# A helical minibinder against a Campylobacter DUF177 protein

The starting design is a 94-residue helical minibinder, and its target is a DUF177 domain-containing protein from Campylobacter.

Target sequence: MKIAFAKVANKNIDFELKDKNLNFSGILKRLDPKLVECLGKMKGEISYICDRCGCEMTLPVDQDVKLILSEGIYVDKENELSDTMEFFDGDIDLNEVFKSELEAFKSDYFYCENCRNL

Starting binder: NPQEEGRKAYRVMLDILGLKTESMKESLFKFVIKKYSFDFSVRLLKLLARNTNDIELLKILVKFLKIEFKLSDEEYEEIAFDVISDYYRYQRRQ

The two are predicted to dock like this:
């Protein structure tokens, strides 16, 4: 799902993406001529492999998402820890935002019920 | 913040895999693990294991992790097992 930066004006734009049993939904809000804020939630379940024993499990996901989406290079004058994604073709790629946030979530460790308690 | 650390690690993983040569990938990884924490570096390795087709690269990168963070043989072997196991688990699903 791509949304042009120019389309995000005075009114917020609602979005919703689904991947199997995982939902990513929220709003896009214009911050300035080159910046759009993404405020959303990634909620549901994913198939996962236990990081200890390697068994298949269902991993619940309930993540708030707050990102700055930049049309072109973002100059962070305050600090490098700003949560920003840059796009260079004039479009916001919400599939890429979704992929990025899910992969970020999965970079942590998760264990099945059998492994969680020793 | 784990989500912020994960987001940074994902971006670095994409940068590494986007480089054209193994030598460039190794150099960028070595630079990154000197700059960031052990926990970040392990997140990065986990993401690389899930997203590369190059098992020999992963083996080299785990060695760099051992050297930089002065891991014991036991710590190294545990991380190497986890990383290599992730590689093969995700290859079977592809």
């Amino acid at each position: 799902m791509k949304i042009a930066f120019a389309k995000v004006a005075n009114k917020n734009i609602d979005f919703e993406l689904k991947d199997k049993n995982l939902n990513f939904s929220g709003i896009l809000k214009r911050l300035d001529p080159k910046l759009v804020e993404c405020l959303g939630k990634m909620k549901g379940e994913i198939s996962y492999i236990c990081d200890r024993c390697g068994c298949e499990m269902t991993l619940p996901v309930d993540q708030d998402v707050k990102l700055i989406l930049s049309e072109g290079i973002y100059v962070d004058k305050e600090n490098e820890l700003s949560d920003t994604m840059e796009f260079f073709d004039g479009d916001i790629d919400l599939n890429e935002v979704f992929k990025s946030e899910l992969e970020a979530f999965k970079s942590d460790y998760f264990y099945c019920e059998n492994c969680r308690n020793l | 913040n784990p989500q912020e650390e994960g987001r940074k690690a994902y971006r670095v993983m994409l940068d590494i895999l986007g480089l054209k040569t193994e030598s460039m990938k190794e150099s960028l990884f070595k630079f990154v693990i000197k700059k960031y924490s052990f926990d970040f570096s392990v997140r990065l390795l986990k993401l690389l294991a899930r997203n590369t087709n190059d098992i020999e690269l992963l083996k080299i990168l785990v060695k760099f992790l051992k050297i930089e963070f002065k891991l014991s043989d036991e710590e190294y072997e545990e991380i190497a097992f986890d990383v290599i196991s992730d590689y093969y688990r995700y290859q079977r699903r592809q």

Binder helix 1 lies against a target helix and the loop around Asp83. Helix 3 meets the end of that target helix, near Ser107 and Asp108, while helix 5 reaches the strands bearing target Ile49 and Glu56. Much of this surface is acidic.

All structures and binding outcomes here come from computation, not measurement. Each round mutates the best binder so far, called the parent.

## The acidic patches and the Ile49 strand

Round 1 combines R7H and R89E, and predicted affinity decreases sharply. In the parent, Arg7 on helix 1 forms salt bridges with target Asp83 and Glu101, while Arg89 on helix 5 rests on target Ile49. The variant cannot be placed reliably. Histidine is shorter and mostly uncharged, and glutamate brings negative charge to an acidic surface, so either could be responsible.

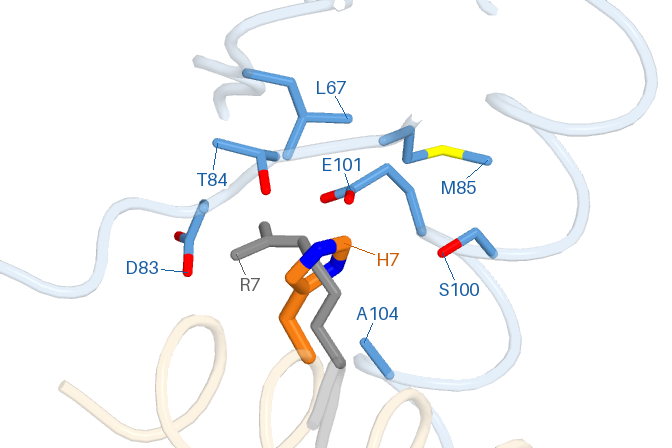
R7H near target Asp83 and Glu101, with the old side chain gray, the new one orange and target residues blue. Dashes in these pictures mark polar contacts in a single prediction; the text follows the consensus of the predictions, so the two can differ.

Round 2 introduces P2S and D86K, a pair predicted to be beneficial. At the start of helix 1, Pro2 only grazes target Asp108, whereas Ser2 hydrogen-bonds to it. On helix 5, Asp86 sits near the like-charged target Asp51, and Lys86 turns that repulsion into a salt bridge. Both changes plausibly help, and the variant becomes the parent.

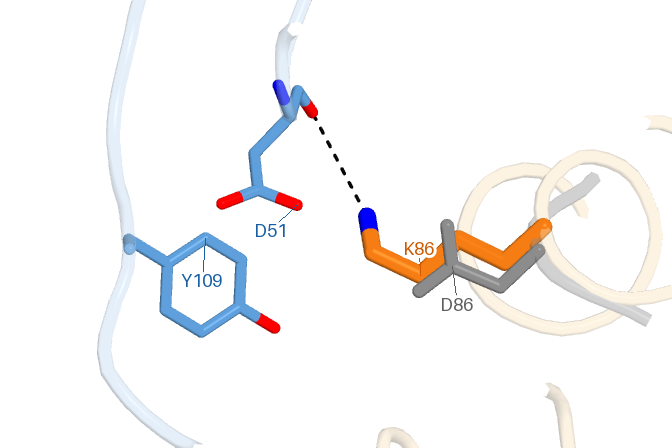
D86K with target Asp51 and Tyr109.

In round 3, R43H and Y90K are expected to reduce affinity greatly. The parent's Arg43 on helix 3 hydrogen-bonds to and lies against target Ser107, and Tyr90 on helix 5 touches target Ile49. No dependable complex emerges for the variant. Histidine may lack the reach needed at 43, though the two effects cannot be separated.

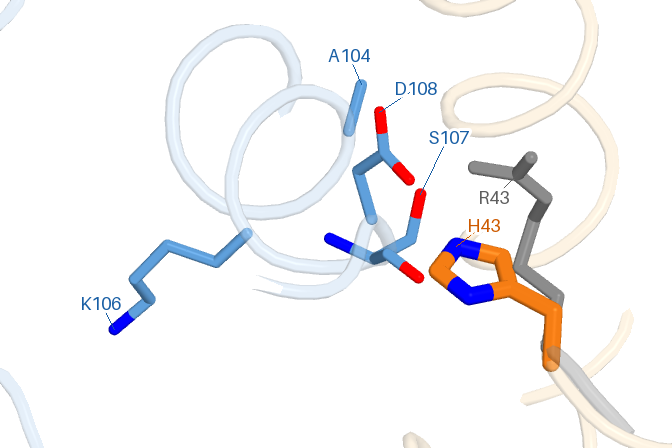
R43H near target Ser107 and Asp108, with the variant laid onto the parent's pose.

Round 4 pairs R89Y with Y90M, and predicted binding is greatly improved. Arg89 contacts target Ile49 and Gly54; Tyr89 lies against Ile49 and Glu56. Met90 gives up the old tyrosine's contact with Ile49 and makes no lasting replacement. An aromatic ring may cover this strand surface better from position 89, although contacts also shift on binder helices 1 and 3. Both mutations are carried forward.

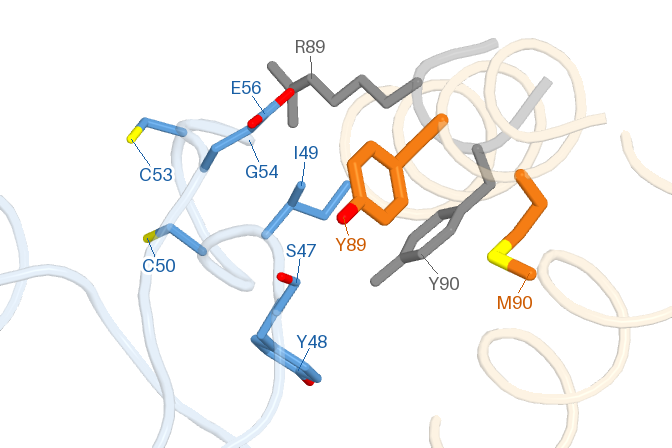
R89Y and Y90M beside target Ile49, Gly54 and Glu56.

## Along the target helix and its neighboring loops

With R7K and R93N, round 5 is expected to give a much weaker binder. Lys7 keeps the salt bridges to target Asp83 and Glu101, but loses arginine's packing on Leu67 and its hydrogen bond to the Ser82 backbone, settling against the target helix instead. On helix 5, Asn93 removes a like-charge approach to target Lys20, which should do little harm. This suggests that position 7 needs more than charge: arginine's flat guanidinium group can serve several partners at once.

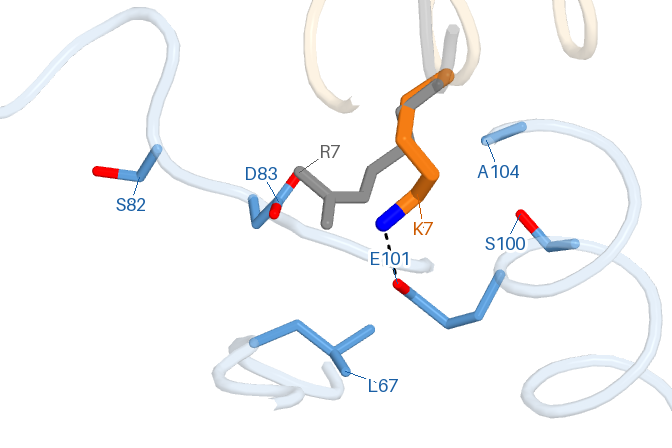
R7K among target Leu67, Ser82, Asp83 and Glu101.

Round 6 brings K8P and L47F, which are predicted to be strongly deleterious. In the parent, Lys8 leans on target Ser82, and Leu47 on helix 3 fits against target Glu103 and Ser107. The variant's placement is uncertain. Proline could disrupt helix 1, and phenylalanine could crowd the leucine's site.

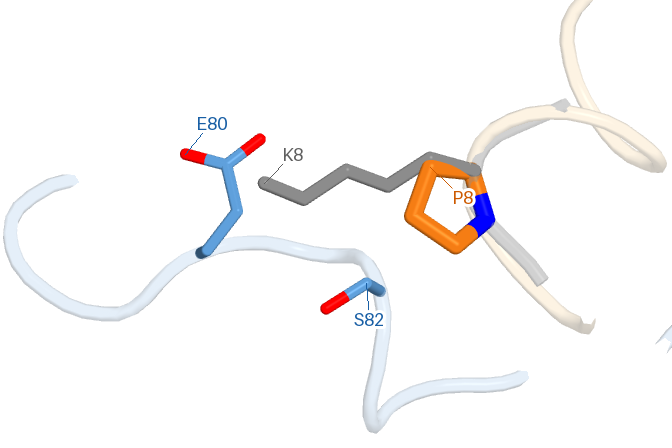
K8P near target Glu80 and Ser82, with the variant superposed on the parent's pose.

Round 7 tests Y10F and R50E, and predicted affinity falls steeply. On helix 1, Phe10 keeps tyrosine's contact with target Glu103 but loses Ser100. On helix 3, Arg50 pairs with target Glu103 and lies against the like-charged Lys106; Glu50 does neither and ends up near target Asp51. That new repulsion is a plausible cost, but the missing hydroxyl at 10 may matter too.

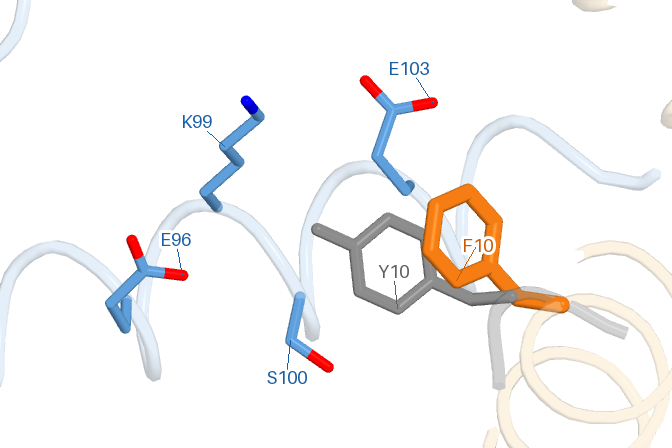
Y10F beside target Ser100 and Glu103.

For R7Q and K86E in round 8, predicted binding is severely reduced. The variant has no trustworthy pose to inspect. Glutamine cannot make Arg7's salt bridges to target Asp83 and Glu101, and Glu86 puts an acid where lysine pairs with target Asp51. Both run against the local charge.

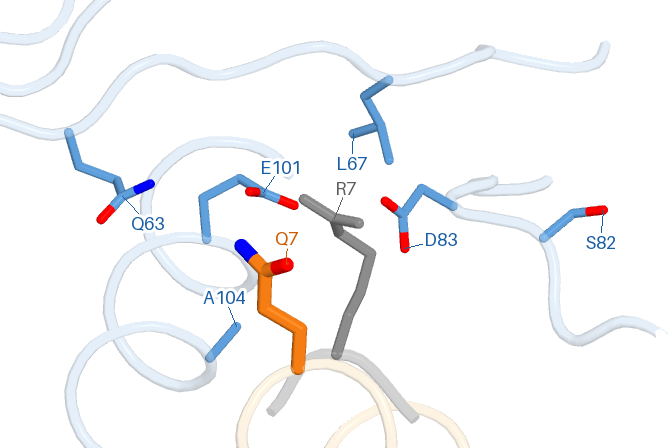
R7Q near target Ser82, Asp83 and Glu101.

Round 9 combines G6W with R43H and is expected to weaken binding greatly. The parent's Gly6 on helix 1 just brushes target Ala104 and Ser107, while Arg43 engages Ser107 and forms a salt bridge with Asp108. No reliable arrangement is found for the variant. Tryptophan may not fit the glycine's space, but R43H also appears in round 3 and could account for both results.

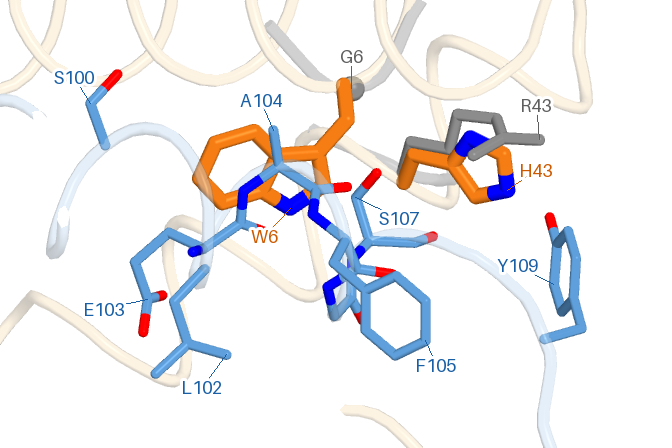
G6W and R43H near target Ala104 and Ser107, with the variant overlaid on the parent's pose.

In round 10, R7M and D82S lower predicted affinity. Met7 packs against target Ser100, Glu101 and Ala104 but has none of arginine's polar interactions. On helix 5, replacing binder Asp82 with serine trades repulsion from target Asp51 for a hydrogen bond to its backbone, and binder Glu78 gains a salt bridge with target Arg52. These gains may explain why the decline is milder than in the earlier rounds that replace Arg7.

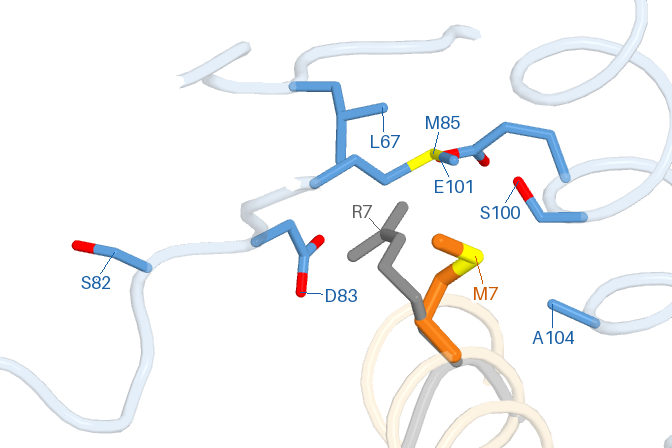
R7M among target Asp83, Ser100, Glu101 and Ala104.

## Around target Asp83, Glu103 and Lys106

Round 11 makes E4Q and R50W, which together are expected to enhance affinity. On helix 1, Glu4 sits near the like-charged target Asp83; neutral Gln4 packs against it and forms a hydrogen bond. Trp50 gives up arginine's salt bridge to target Glu103, but lies against Tyr48 and Lys106 without repelling the lysine. Relief of repulsion and aromatic packing may both contribute. This variant is the new parent.

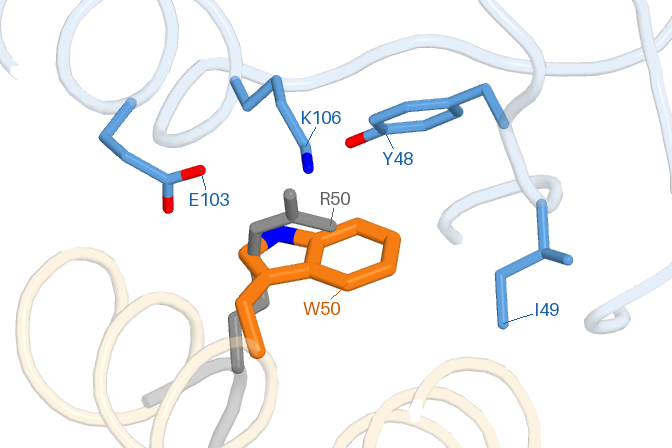
R50W with target Tyr48, Glu103 and Lys106.

Round 12 applies R7K with Y10I, and predicted binding is much reduced. Lys7 again keeps the salt bridges while losing target Leu67 and the Ser82 backbone. Ile10 touches target Glu103 and Ala104 but no longer Ser100, and binder Gln4 loses its hold on Asp83. The echo of round 5 strengthens the case for arginine, though isoleucine may add to the cost.

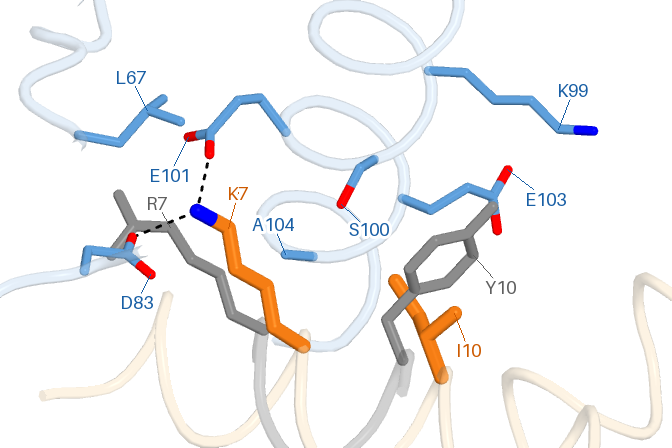
R7K and Y10I near target Leu67, Asp83, Glu101 and Glu103.

R43K and L47I, in round 13, are predicted to be neutral. Both new side chains still touch target Ser107, but Lys43 loses the hydrogen bond to it and the salt bridge to Asp108, and Ile47 loses Glu103. Binder Tyr10 meanwhile gains contacts with target Glu96 and Lys99, perhaps compensating. Conservative changes seem tolerable here, and the parent is retained.

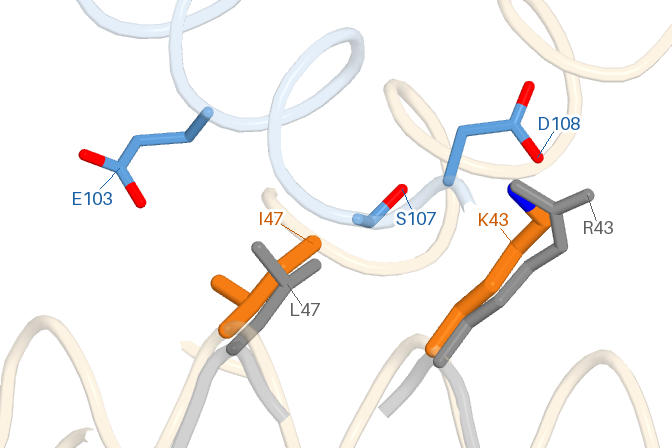
R43K and L47I beside target Glu103, Ser107 and Asp108.

## The rim and the binder loops

Round 14 introduces D39G and R93E, leaving predicted binding essentially unchanged. On helix 3, Gly39 loses aspartate's hydrogen bond to target Tyr109. Glu93 removes the repulsion from target Lys20 but scarcely reaches it. Either these contacts matter little or their effects cancel; neither mutation is kept.

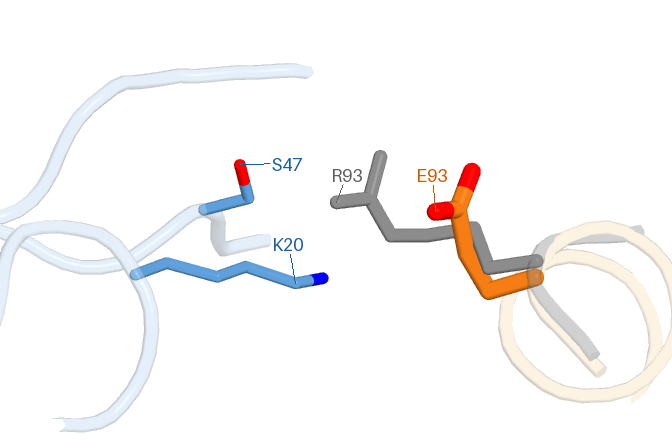
R93E near target Lys20 and Ser47.

In round 15, K20P and N53S make no appreciable difference to predicted affinity. Both positions lie in binder loops and have no persistent contact with the target before or after, which fits the result. The parent stays.

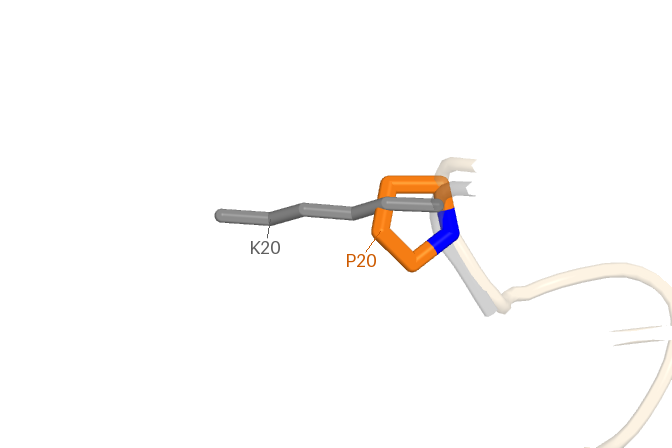
K20P, with no target residue close enough to be drawn.

## The surface from target Ala104 to Tyr109

Round 16 pairs D39V with L47R, and the variant is expected to be a far weaker binder. Its pose is unresolved. Valine cannot make Asp39's hydrogen bond to target Tyr109, but neither can the glycine tolerated in round 14. Suspicion therefore falls more on Arg47, which may be too large and polar for leucine's place against target Glu103 and Ser107.

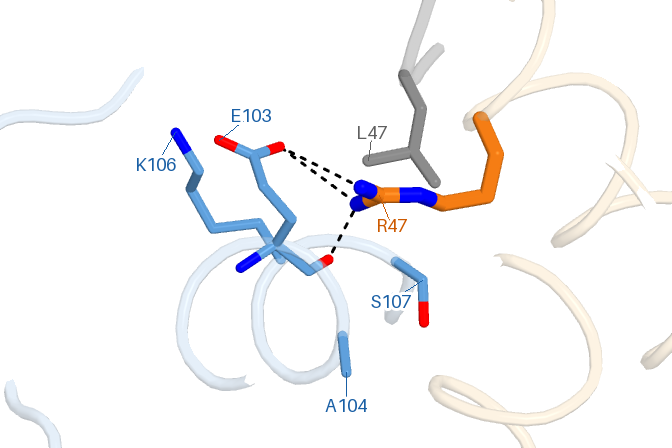
L47R near target Glu103, Lys106 and Ser107.

Round 17 combines G6N and Y10F, and predicted affinity drops sharply. Where glycine barely reaches, Asn6 hydrogen-bonds to target Ser107 and the Ala104 backbone, and Phe10 keeps tyrosine's packing on Ser100 and Glu103. These local contacts do not explain the decline. Elsewhere, binder Ser2 loses its bond to target Asp108, and Lys8 and Arg11 lose contacts with target Ser82, so a side chain at 6 may displace helix 1. Y10F, shared with round 7, could also be the cause.

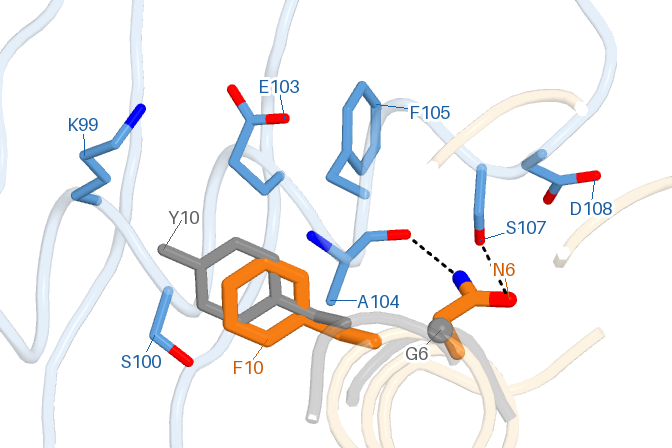
G6N and Y10F near target Ser100, Glu103, Ala104 and Ser107.

## What the target asks of a binder

The best design comes from round 11 and carries P2S, E4Q, R50W, D86K, R89Y and Y90M. Its interface is modelled with confidence, and its predicted binding is far stronger than that of the starting design.

Final binder: NSQQEGRKAYRVMLDILGLKTESMKESLFKFVIKKYSFDFSVRLLKLLAWNTNDIELLKILVKFLKIEFKLSDEEYEEIAFDVISKYYYMQRRQ

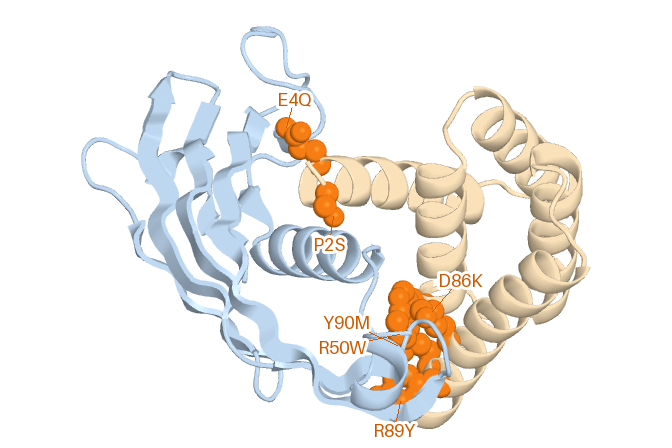
The final complex, with the target pale blue, the binder pale orange and side chains that differ from the start as orange spheres.

Because mutations come in pairs, preferences at single positions are inferences. On binder helix 1, the predictions favor arginine at 7, linking target Asp83, Glu101, Leu67 and the Ser82 backbone; even lysine appears a poor substitute. They also favor neutral hydrogen-bond donors at 2 and 4, with glycine kept at 6 and tyrosine at 10.

On helix 3, they favor a long basic side chain at 43, a branched aliphatic one at 47, and tryptophan at 50 against target Tyr48 and Lys106. On helix 5, they favor lysine at 86 opposite target Asp51 and tyrosine at 89 over Ile49, accompanied by methionine at 90. Binder positions 20, 39, 53 and 93 appear more forgiving.

The predictions argue against acids at binder positions 4, 50, 86 and 89, histidine at 43, extra bulk at 6 or 47, and proline within helix 1.